# Design review of a minibinder against FliS

The target was the flagellar secretion chaperone FliS from *Calditerricola satsumensis*.

Target sequence: MNPTMQQYRQQVVQTATPAQLLLMLYDGAIRFTKQAIVATKEKRIQEAHEANLRVQDIVREWMVTLDPSYPIAQNLMALYDYFLHLLIQANVKKDAAPLEELLGYLEELRDAWAQAAKQVAGQMALAEGGAKR

Starting binder sequence: MKTLKEAIYEAVEETVKYLKENYDKLSKEERRVAVQFVLALSDLLLEIAKNPKLAELGIKEVEKEFKKDFKAMLKVYKFLKKEFKKVKKKVKQ

A model of the two together, with the target as the first chain:
């Protein structure tokens, strides 16, 4: 791993907003899921396993850091548990189909979070807009 | 009395448990229906969070007292619940 690149990533993480951090993790999970799909289909078992484990690490991070006071926290926890199930199934069966299923859910949730973040920014702008516009 | 909020939490937990226990018996489309059910329940829960009085009401009371918009969301929830029950019944057969 390039040391300069690692230092840059640490700096970006330290300055990113909570919403930006979440979207960055979703983008990472999507990239590694796509990598695991390709590696699985090309029968590159070690690469598939490693990419799968990186997605599992991200999902487990979501489960550990999830604020239990959020109204949908319990529902998200259950859904993340199902995502781990898909990752384990793909790994055990050496099958891309559970990963393709997971990819669809990750993309849907990523878009929902991005849309929610944009809507919050718009609501703050509208609330201040009487003063700034 | 079970509140709508409590019913949602239970339905999500039961649905995910069912998905995991029956993963190999379910088709991709059947699993997708179950996940869409969980997502719809989460959307409904977010609407309840916006209206604290809803958090204390049962499903029948919400249907009686609230506007067409929330009733439409409950119809989606009920529709997806029925679809998931069909999936569960099919697997048992």

All structures and effects on binding described here came from computer modelling, and none was measured.

## Trial 1

Three mutations were made in the starting binder, which served as the first template: Leu19 to Val, Asp24 to Glu and Ser42 to Arg. Together they were predicted to destabilize the complex severely. Leu19 had rested on target Tyr82, Asp24 had paired with target Lys93, and Ser42 had lain against target Ile72 while hydrogen bonding to Asn75. Arginine may have been too large for the serine's site, but the variant had no reliable binding pose to confirm this.

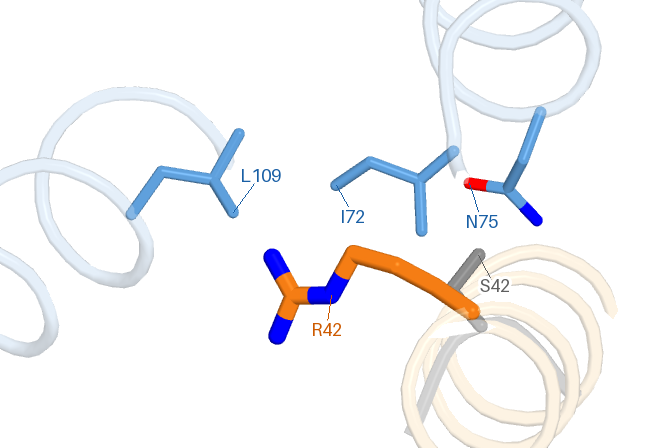
Ser42 to Arg near target Ile72, Asn75 and Leu109, with the old side chain gray, the new one orange and target residues blue. Throughout, dashed lines are the polar contacts of just the one model drawn; the description keeps to bonds found in a majority of the models.

## Trial 2

Changing binder Leu19 to Met, Tyr23 to Arg, Arg32 to Lys and Gln36 to Asn was strongly disfavored by the calculation. In the template, Tyr23 on helix 1 lay against target Tyr82, His85, Leu86 and Gln89, and Gln36 on helix 2 hydrogen bonded to target Glu108. The variant could not be placed with confidence. A flexible, charged arginine was plausibly a poor substitute for the ring, and the shorter asparagine may not have reached the glutamate.

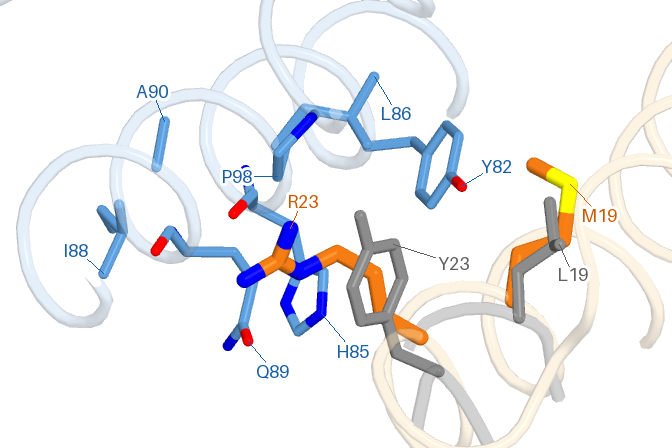
Tyr23 to Arg and Leu19 to Met, overlaid on the template's pose, with target Tyr82, His85, Leu86 and Gln89.

## Trial 3

Binder Tyr23 to Trp, Val35 to Tyr and Leu45 to Tyr were predicted to destabilize the complex greatly. All three enlarged side chains already touching FliS: Tyr23 near target Leu86, Val35 against target Tyr82 and Tyr105, and Leu45 against target Pro71 and Ile72. Crowding was a reasonable explanation, although no dependable pose emerged.

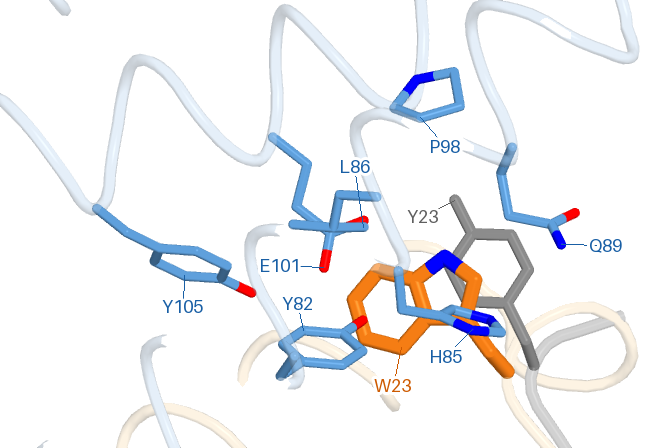
Tyr23 to Trp, overlaid on the template's pose, with target Tyr82, His85, Leu86 and Gln89.

## Trial 4

The binder received Ile8 to Leu, Leu19 to Arg and Tyr23 to Phe, a combination the calculation heavily disfavored. Its binding geometry was unresolved. Ile8 had only grazed target Asn75, and phenylalanine preserved the ring at position 23. The sharpest chemical change, and so the likeliest cause, was a charge in place of the leucine that had covered target Tyr82.

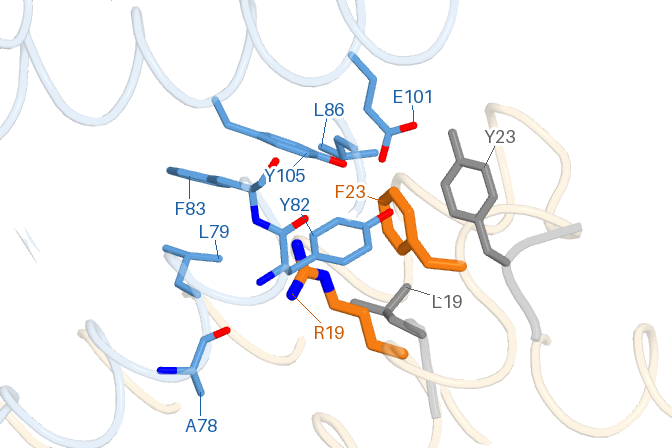
Tyr23 to Phe and Leu19 to Arg, overlaid on the template's pose, with target Leu79, Tyr82, Leu86 and Tyr105.

## Trial 5

With binder Tyr23 to Gly, Asp24 to Val and Leu39 to Gln, the complex was predicted to be far less stable. Glycine removed the ring that had met target Tyr82, His85, Leu86 and Gln89, and it also tends to weaken helices. Valine could not keep the salt bridge to target Lys93, while glutamine added polarity where Leu39 had brushed target Leu79, Glu108 and Leu109. Any of these could have contributed, and no trustworthy pose was found.

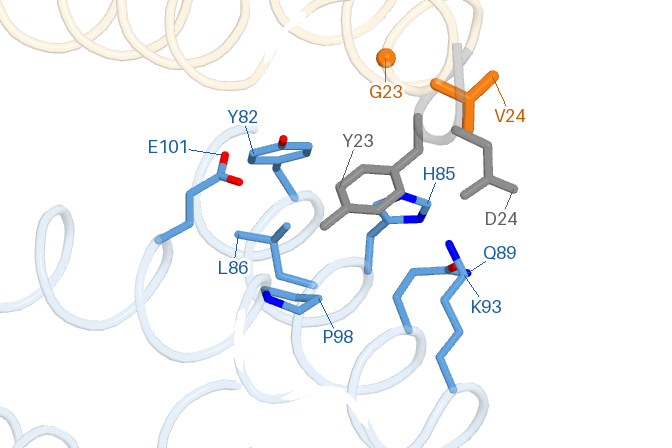
Tyr23 to Gly and Asp24 to Val beside target Tyr82, His85, Gln89 and Lys93.

## Trial 6

Arg31 to Lys, Gln36 to Arg and Leu46 to Pro, all on binder helix 2, were strongly disfavored. Arg31 had formed a salt bridge with target Glu101, Gln36 had bonded to target Glu108, and Leu46 had touched target Ile72. The new contacts could not be established. Both new basic residues suited their acidic neighbors in principle, so suspicion fell on proline, which interrupts a helix's backbone hydrogen bonds.

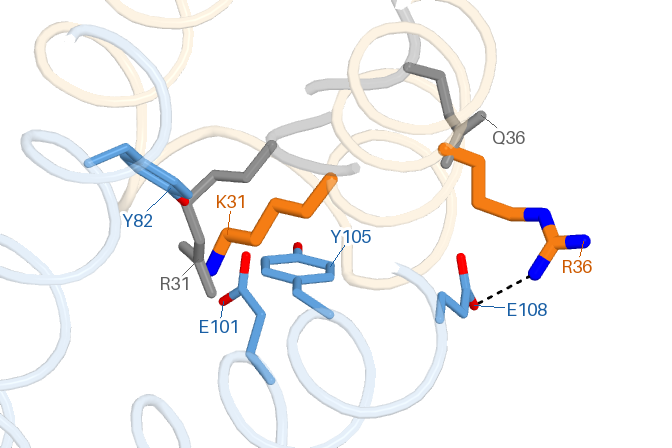
Arg31 to Lys and Gln36 to Arg with target Tyr82, Glu101, Tyr105 and Glu108.

## Trial 7

This trial combined binder Val16 to Ile, Lys20 to Ser, Tyr23 to Asn and Ser42 to Leu. A large destabilization was predicted, with no reliable placement on FliS. Val16 had rested on target Ala78, and isoleucine changed its character little. The other mutations removed the charge that paired with target Asp81, the ring beside target Tyr82 and the hydroxyl that bonded to target Asn75, losses that may have added up.

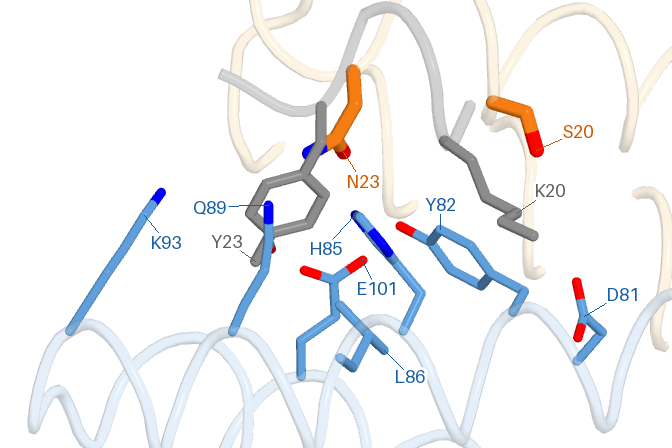
Tyr23 to Asn and Lys20 to Ser near target Asp81, Tyr82, His85 and Leu86.

## Trial 8

Binder Tyr23 to Phe, Lys28 to Arg and Val87 to Ile were predicted to stabilize the complex, and this variant became the template. Phe23 kept the tyrosine's contacts with target Tyr82, His85, Leu86 and Gln89 and also reached Pro98, perhaps because a ring without a hydroxyl fitted that nonpolar neighbor better.

Lys28 had made no lasting contact, whereas Arg28 lay against target Glu100 and Glu101, forming both a salt bridge and a backbone hydrogen bond with Glu100. Arginine's broad guanidinium group suits such combined interactions. Ile87, on helix 5, stayed off the interface. The gain probably arose at position 23, position 28 or both, but neither was tested alone.

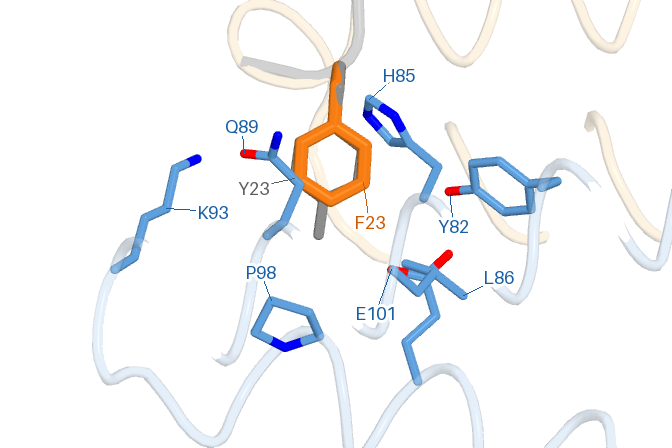
Tyr23 to Phe among target Tyr82, His85, Leu86, Gln89 and Pro98.

## Trial 9

On the new template, Val16 to Ile, Lys20 to Ser, Phe23 to Tyr and Arg28 to Ser were disfavored by a wide margin. Ile16 extended its contact from target Ala78 to Leu79 and Tyr82. However, Ser20 kept only target His85 and lost the salt bridge to Asp81, Tyr23 lost target Tyr82, and Ser28 let go of target Glu100 and Glu101. The extra hydrophobic contact apparently could not offset these losses.

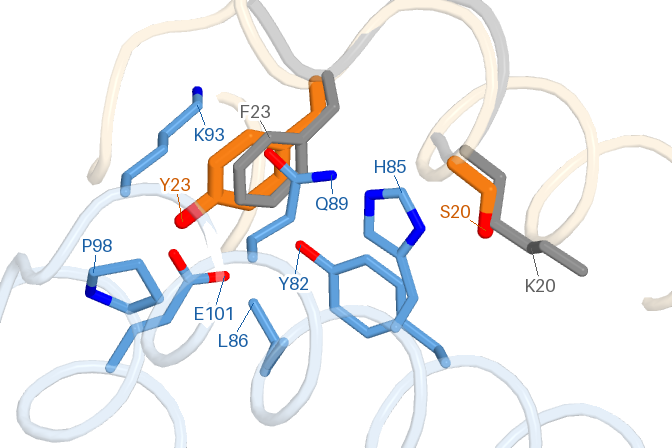
Phe23 to Tyr and Lys20 to Ser with target Tyr82, His85, Leu86 and Pro98.

## Trial 10

Mutating binder Glu13 to Ala, Leu19 to Asn and Val35 to Ser was predicted to destabilize the complex sharply. Glu13 had only skimmed target Gln74 and Ala78, but Leu19 and Val35 had converged on target Tyr82 from separate helices, with Val35 also meeting target Tyr105. Small polar groups probably covered these rings poorly, though the resulting pose was too uncertain to interpret.

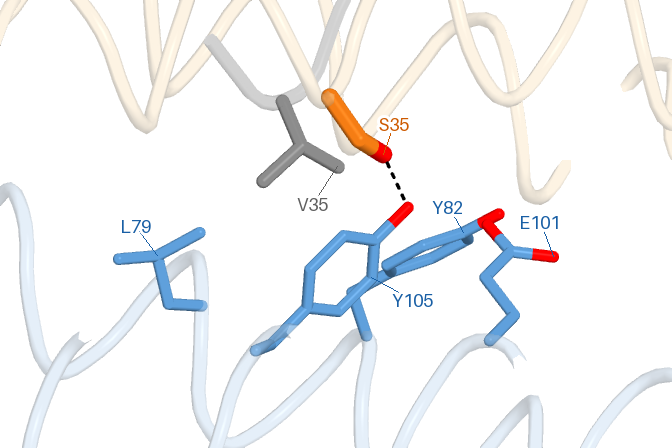
Val35 to Ser near target Leu79, Tyr82, Glu101 and Tyr105.

## Trial 11

The binder mutations were Phe23 to Tyr, Asp24 to Gln, Arg32 to Glu and Val35 to Met. The calculation strongly disfavored them. Tyr23 lost target Tyr82 and Pro98, and Gln24 exchanged a salt bridge with target Lys93 for hydrogen bonds to Gln89 and Lys93. Arg32 had paired with target Glu108 in this template, and reversing its charge removed that bridge and probably introduced repulsion.

Met35 added a contact with target Leu79. Elsewhere, binder Tyr9 gained packing against target Pro71, while binder Ser42 lost its hydrogen bond to target Asn75. New packing again seemed unable to compensate for broken charge pairs and an altered aromatic fit.

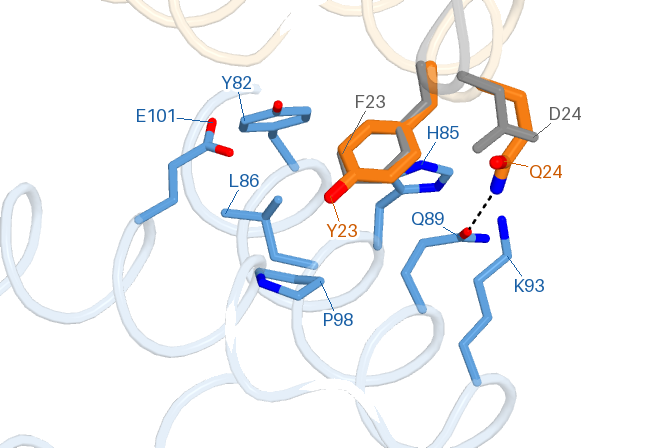
Phe23 to Tyr and Asp24 to Gln with target Tyr82, Gln89, Lys93 and Pro98.

## Trial 12

Binder Ile8 to Tyr, Phe23 to Thr and Val35 to Leu brought a large predicted destabilization and left no credible pose. Threonine was probably too small to span the target surface from Tyr82 to Pro98 as Phe23 had. The other mutations added bulk where Ile8 had lightly touched target Asn75 and where Val35 had met target Tyr82 and Tyr105.

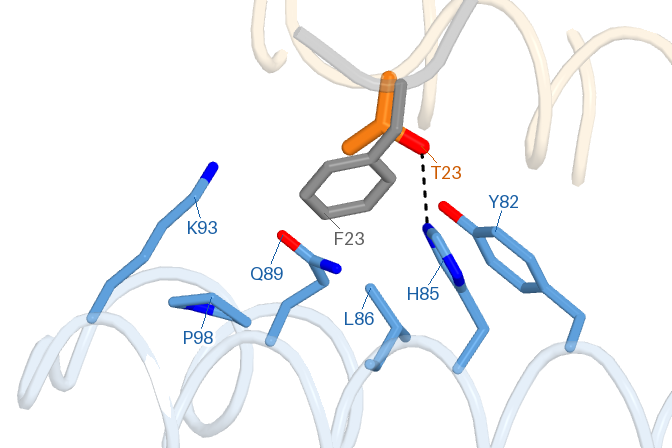
Phe23 to Thr beside target Tyr82, His85, Leu86 and Pro98.

## Trial 13

Arg31 to Phe, Ser42 to Ala and Ala49 to Ser, along binder helix 2, were heavily disfavored. The binder moved to a different pose. Position 31 left target Glu101 for target Phe32, Arg54, Asp57 and Ile58. Position 42 left target Ile72 and Asn75 and only grazed Leu21, while position 49 traded target Pro71 for a faint contact with Thr15. Losing a salt bridge and a hydrogen bond may have removed interactions that specified the original site.

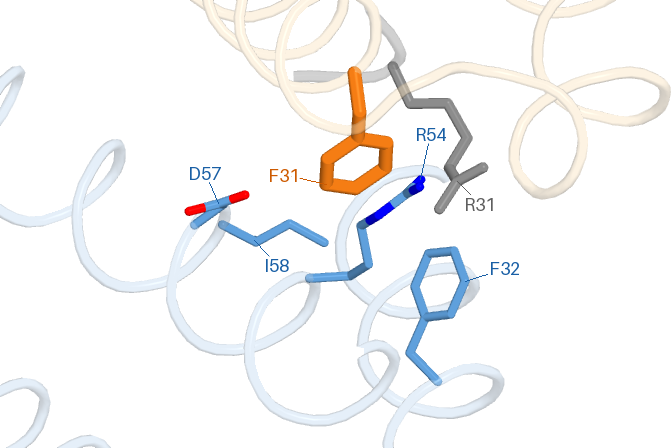
Arg31 to Phe with target Phe32, Arg54, Asp57 and Ile58, the template binder being overlaid on the new pose.

## Trial 14

The binder received Thr3 to Ser, Ala7 to Leu, Ala34 to Gly and Gln36 to Lys. The calculation favored this set, and all four were carried into the next template. Gln36 had hydrogen bonded to target Glu108 in the starting design but had no steady partner after trial 8. Lys36 formed a salt bridge with that glutamate, as suits a long, positively charged side chain.

Positions 3, 7 and 34 made no lasting contact with FliS before or after. The new bridge was thus the most direct explanation, although effects of the other mutations on the binder's own fold could not be excluded.

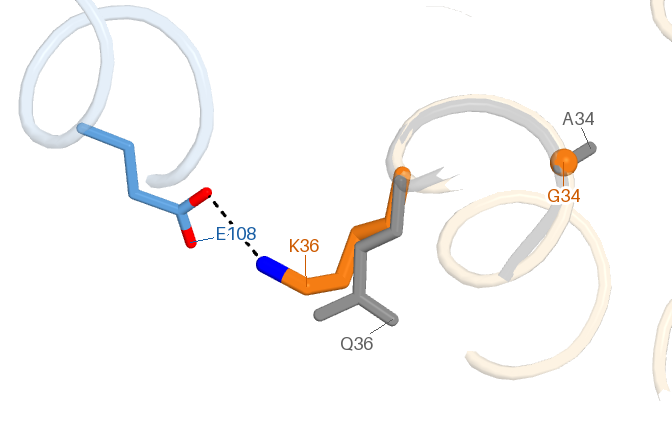
Gln36 to Lys and Ala34 to Gly, shown with target Glu108.

## Trial 15

Applied to the updated template, Tyr9 to Asp, Lys20 to Val, Phe23 to Glu and Leu41 to Gln were predicted to destabilize the complex severely. No pose could be trusted. Tyr9 had hydrogen bonded to the backbone of target Pro71 and leaned on Gln74, a reach aspartate was unlikely to match. Valine removed the charge facing target Asp81, and glutamate put a charge in place of the ring by target Leu86 and Pro98. Leu41 had scarcely touched target Asn75.

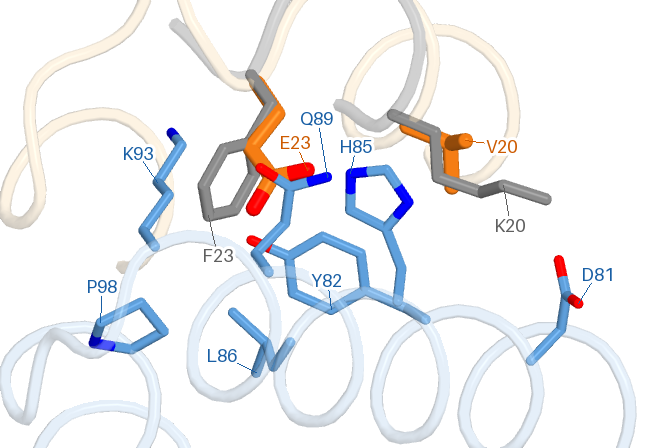
Phe23 to Glu and Lys20 to Val, overlaid on the template's pose, with target Asp81, Tyr82, Leu86 and Pro98.

## Trial 16

Binder Arg31 to Asn, Leu39 to Lys and Leu41 to Ile were strongly disfavored, and the binding mode was left uncertain. Neutral asparagine could not reproduce the salt bridge with target Glu101. Leu39 had lain loosely by target Leu79, Glu108 and Leu109, so a lysine there might have reached an acid, but at the cost of burying charge beside leucines. The mutation at position 41, near target Asn75, was chemically milder.

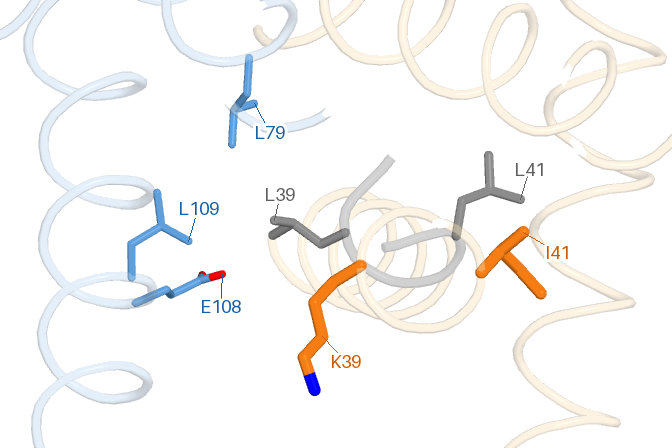
Leu39 to Lys and Leu41 to Ile, overlaid on the template's pose, with target Leu79, Glu108 and Leu109.

## Trial 17

With binder Val16 to Pro, Lys20 to Arg, Arg32 to Asn and Leu41 to Ile, the predicted stability of the complex fell steeply. Proline may have distorted helix 1 where Val16 had met target Ala78. Asparagine removed the long, charged side chain that had lain on target Tyr105 and paired with Glu108. Arg20 retained the charge facing target Asp81 and Ile41 remained hydrophobic, but without a reliable pose neither could be judged harmless.

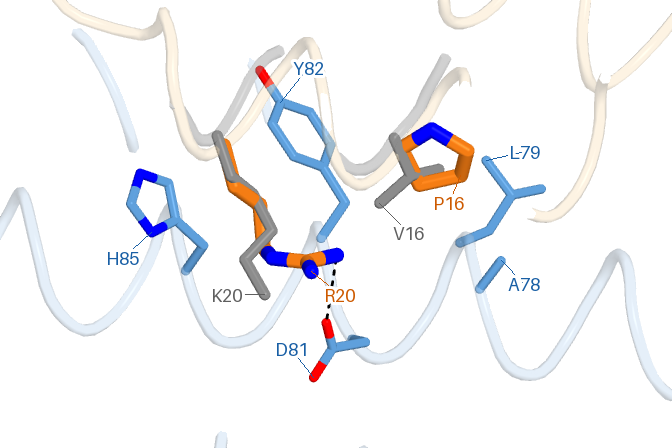
Lys20 to Arg and Val16 to Pro near target Ala78, Asp81, Tyr82 and His85.

## Trial 18

Changing binder Phe23 to Trp, Leu39 to Asn and Leu41 to Met was greatly disfavored by the calculation. As in trial 3, a variant with Trp23 had no convincing pose, suggesting that the site by target Tyr82 and Pro98 might not accept a larger ring. Other mutations accompanied it both times. Here, Asn39 and Met41 replaced leucines that hardly touched FliS and might have disturbed the binder's internal packing.

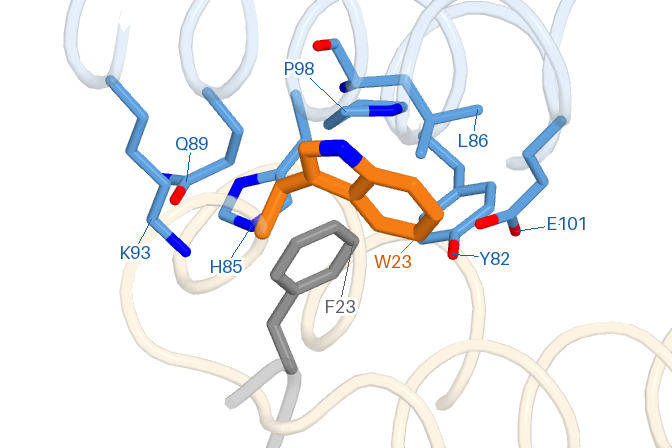
Phe23 to Trp, overlaid on the template's pose, with target Tyr82, His85, Leu86 and Pro98.

## Trial 19

Glu13 to His, Leu19 to Ile, Phe23 to His and Asp24 to Pro, all on binder helix 1, were predicted to destabilize the complex greatly. His13 made no steady contact, and Ile19 still met target Tyr82. The smaller, more polar His23 kept target Tyr82, His85 and Leu86 but lost Gln89 and Pro98, and Pro24 gave up the bridge to target Lys93.

Elsewhere, binder Lys20 and Val38 gained contacts with target Tyr82 and Leu79, respectively. Binder Arg28 lost its salt bridge to target Glu100, and Arg31 its packing against target Glu101. Proline may have shifted the adjoining start of helix 2.

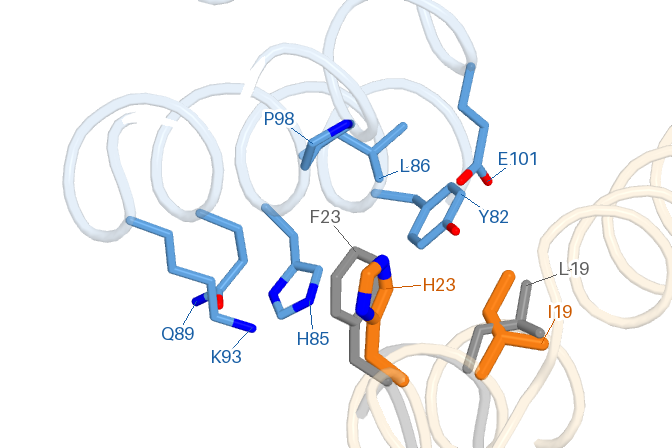
Phe23 to His and Leu19 to Ile with target Tyr82, His85, Leu86, Gln89 and Pro98.

## The resulting design

The best design was the template from trial 14. It carried Tyr23 to Phe, Lys28 to Arg and Val87 to Ile from trial 8, plus Thr3 to Ser, Ala7 to Leu, Ala34 to Gly and Gln36 to Lys. It was predicted to form a more stable complex than the starting binder, and its interface was modelled with confidence.

Final binder sequence: MKSLKELIYEAVEETVKYLKENFDKLSREERRVGVKFVLALSDLLLEIAKNPKLAELGIKEVEKEFKKDFKAMLKVYKFLKKEFKKIKKKVKQ

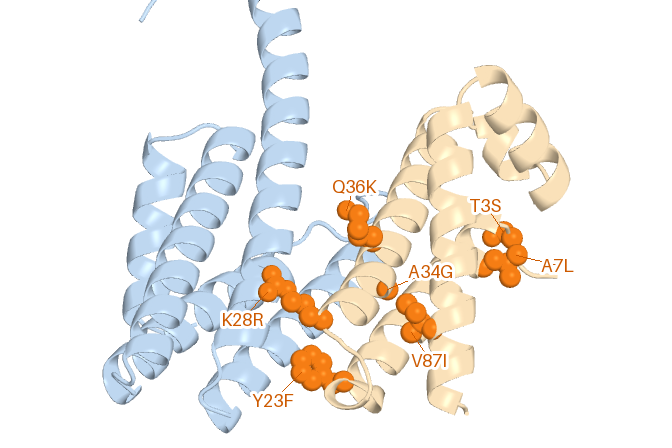
The whole final complex, with FliS pale blue, the binder pale orange and side chains that differ from the start as orange spheres.

## What the predictions favored against FliS

The predictions favored a hydrophobic center around target Tyr82, supplied by binder Leu19, Phe23 and Val35. Phenylalanine made the broadest modelled contact at position 23. Further along, binder Val12 and Val16 met target Asn75 and Ala78, and the nonpolar Leu45, Leu46 and Ala49 covered the target loop at Pro71 and Ile72. Binder Tyr9 and the small Ser42 added hydrogen bonds to the target's Pro71 backbone and Asn75, respectively.

Around this center, the favored designs matched the target's charges. Basic residues on binder helix 2 faced an acidic stretch of FliS: Arg28 paired with Glu100, Arg31 with Glu101, and both Arg32 and Lys36 with Glu108. On helix 1, Lys20 paired with target Asp81 and Asp24 with target Lys93.

Because mutations always came in groups, the preference at any single position remained an inference. The calculation disfavored sets that removed or reversed these charges, made positions 19, 23, 35 or 39 polar, added bulk at positions 23, 35, 42 or 45, or placed proline in either interface helix.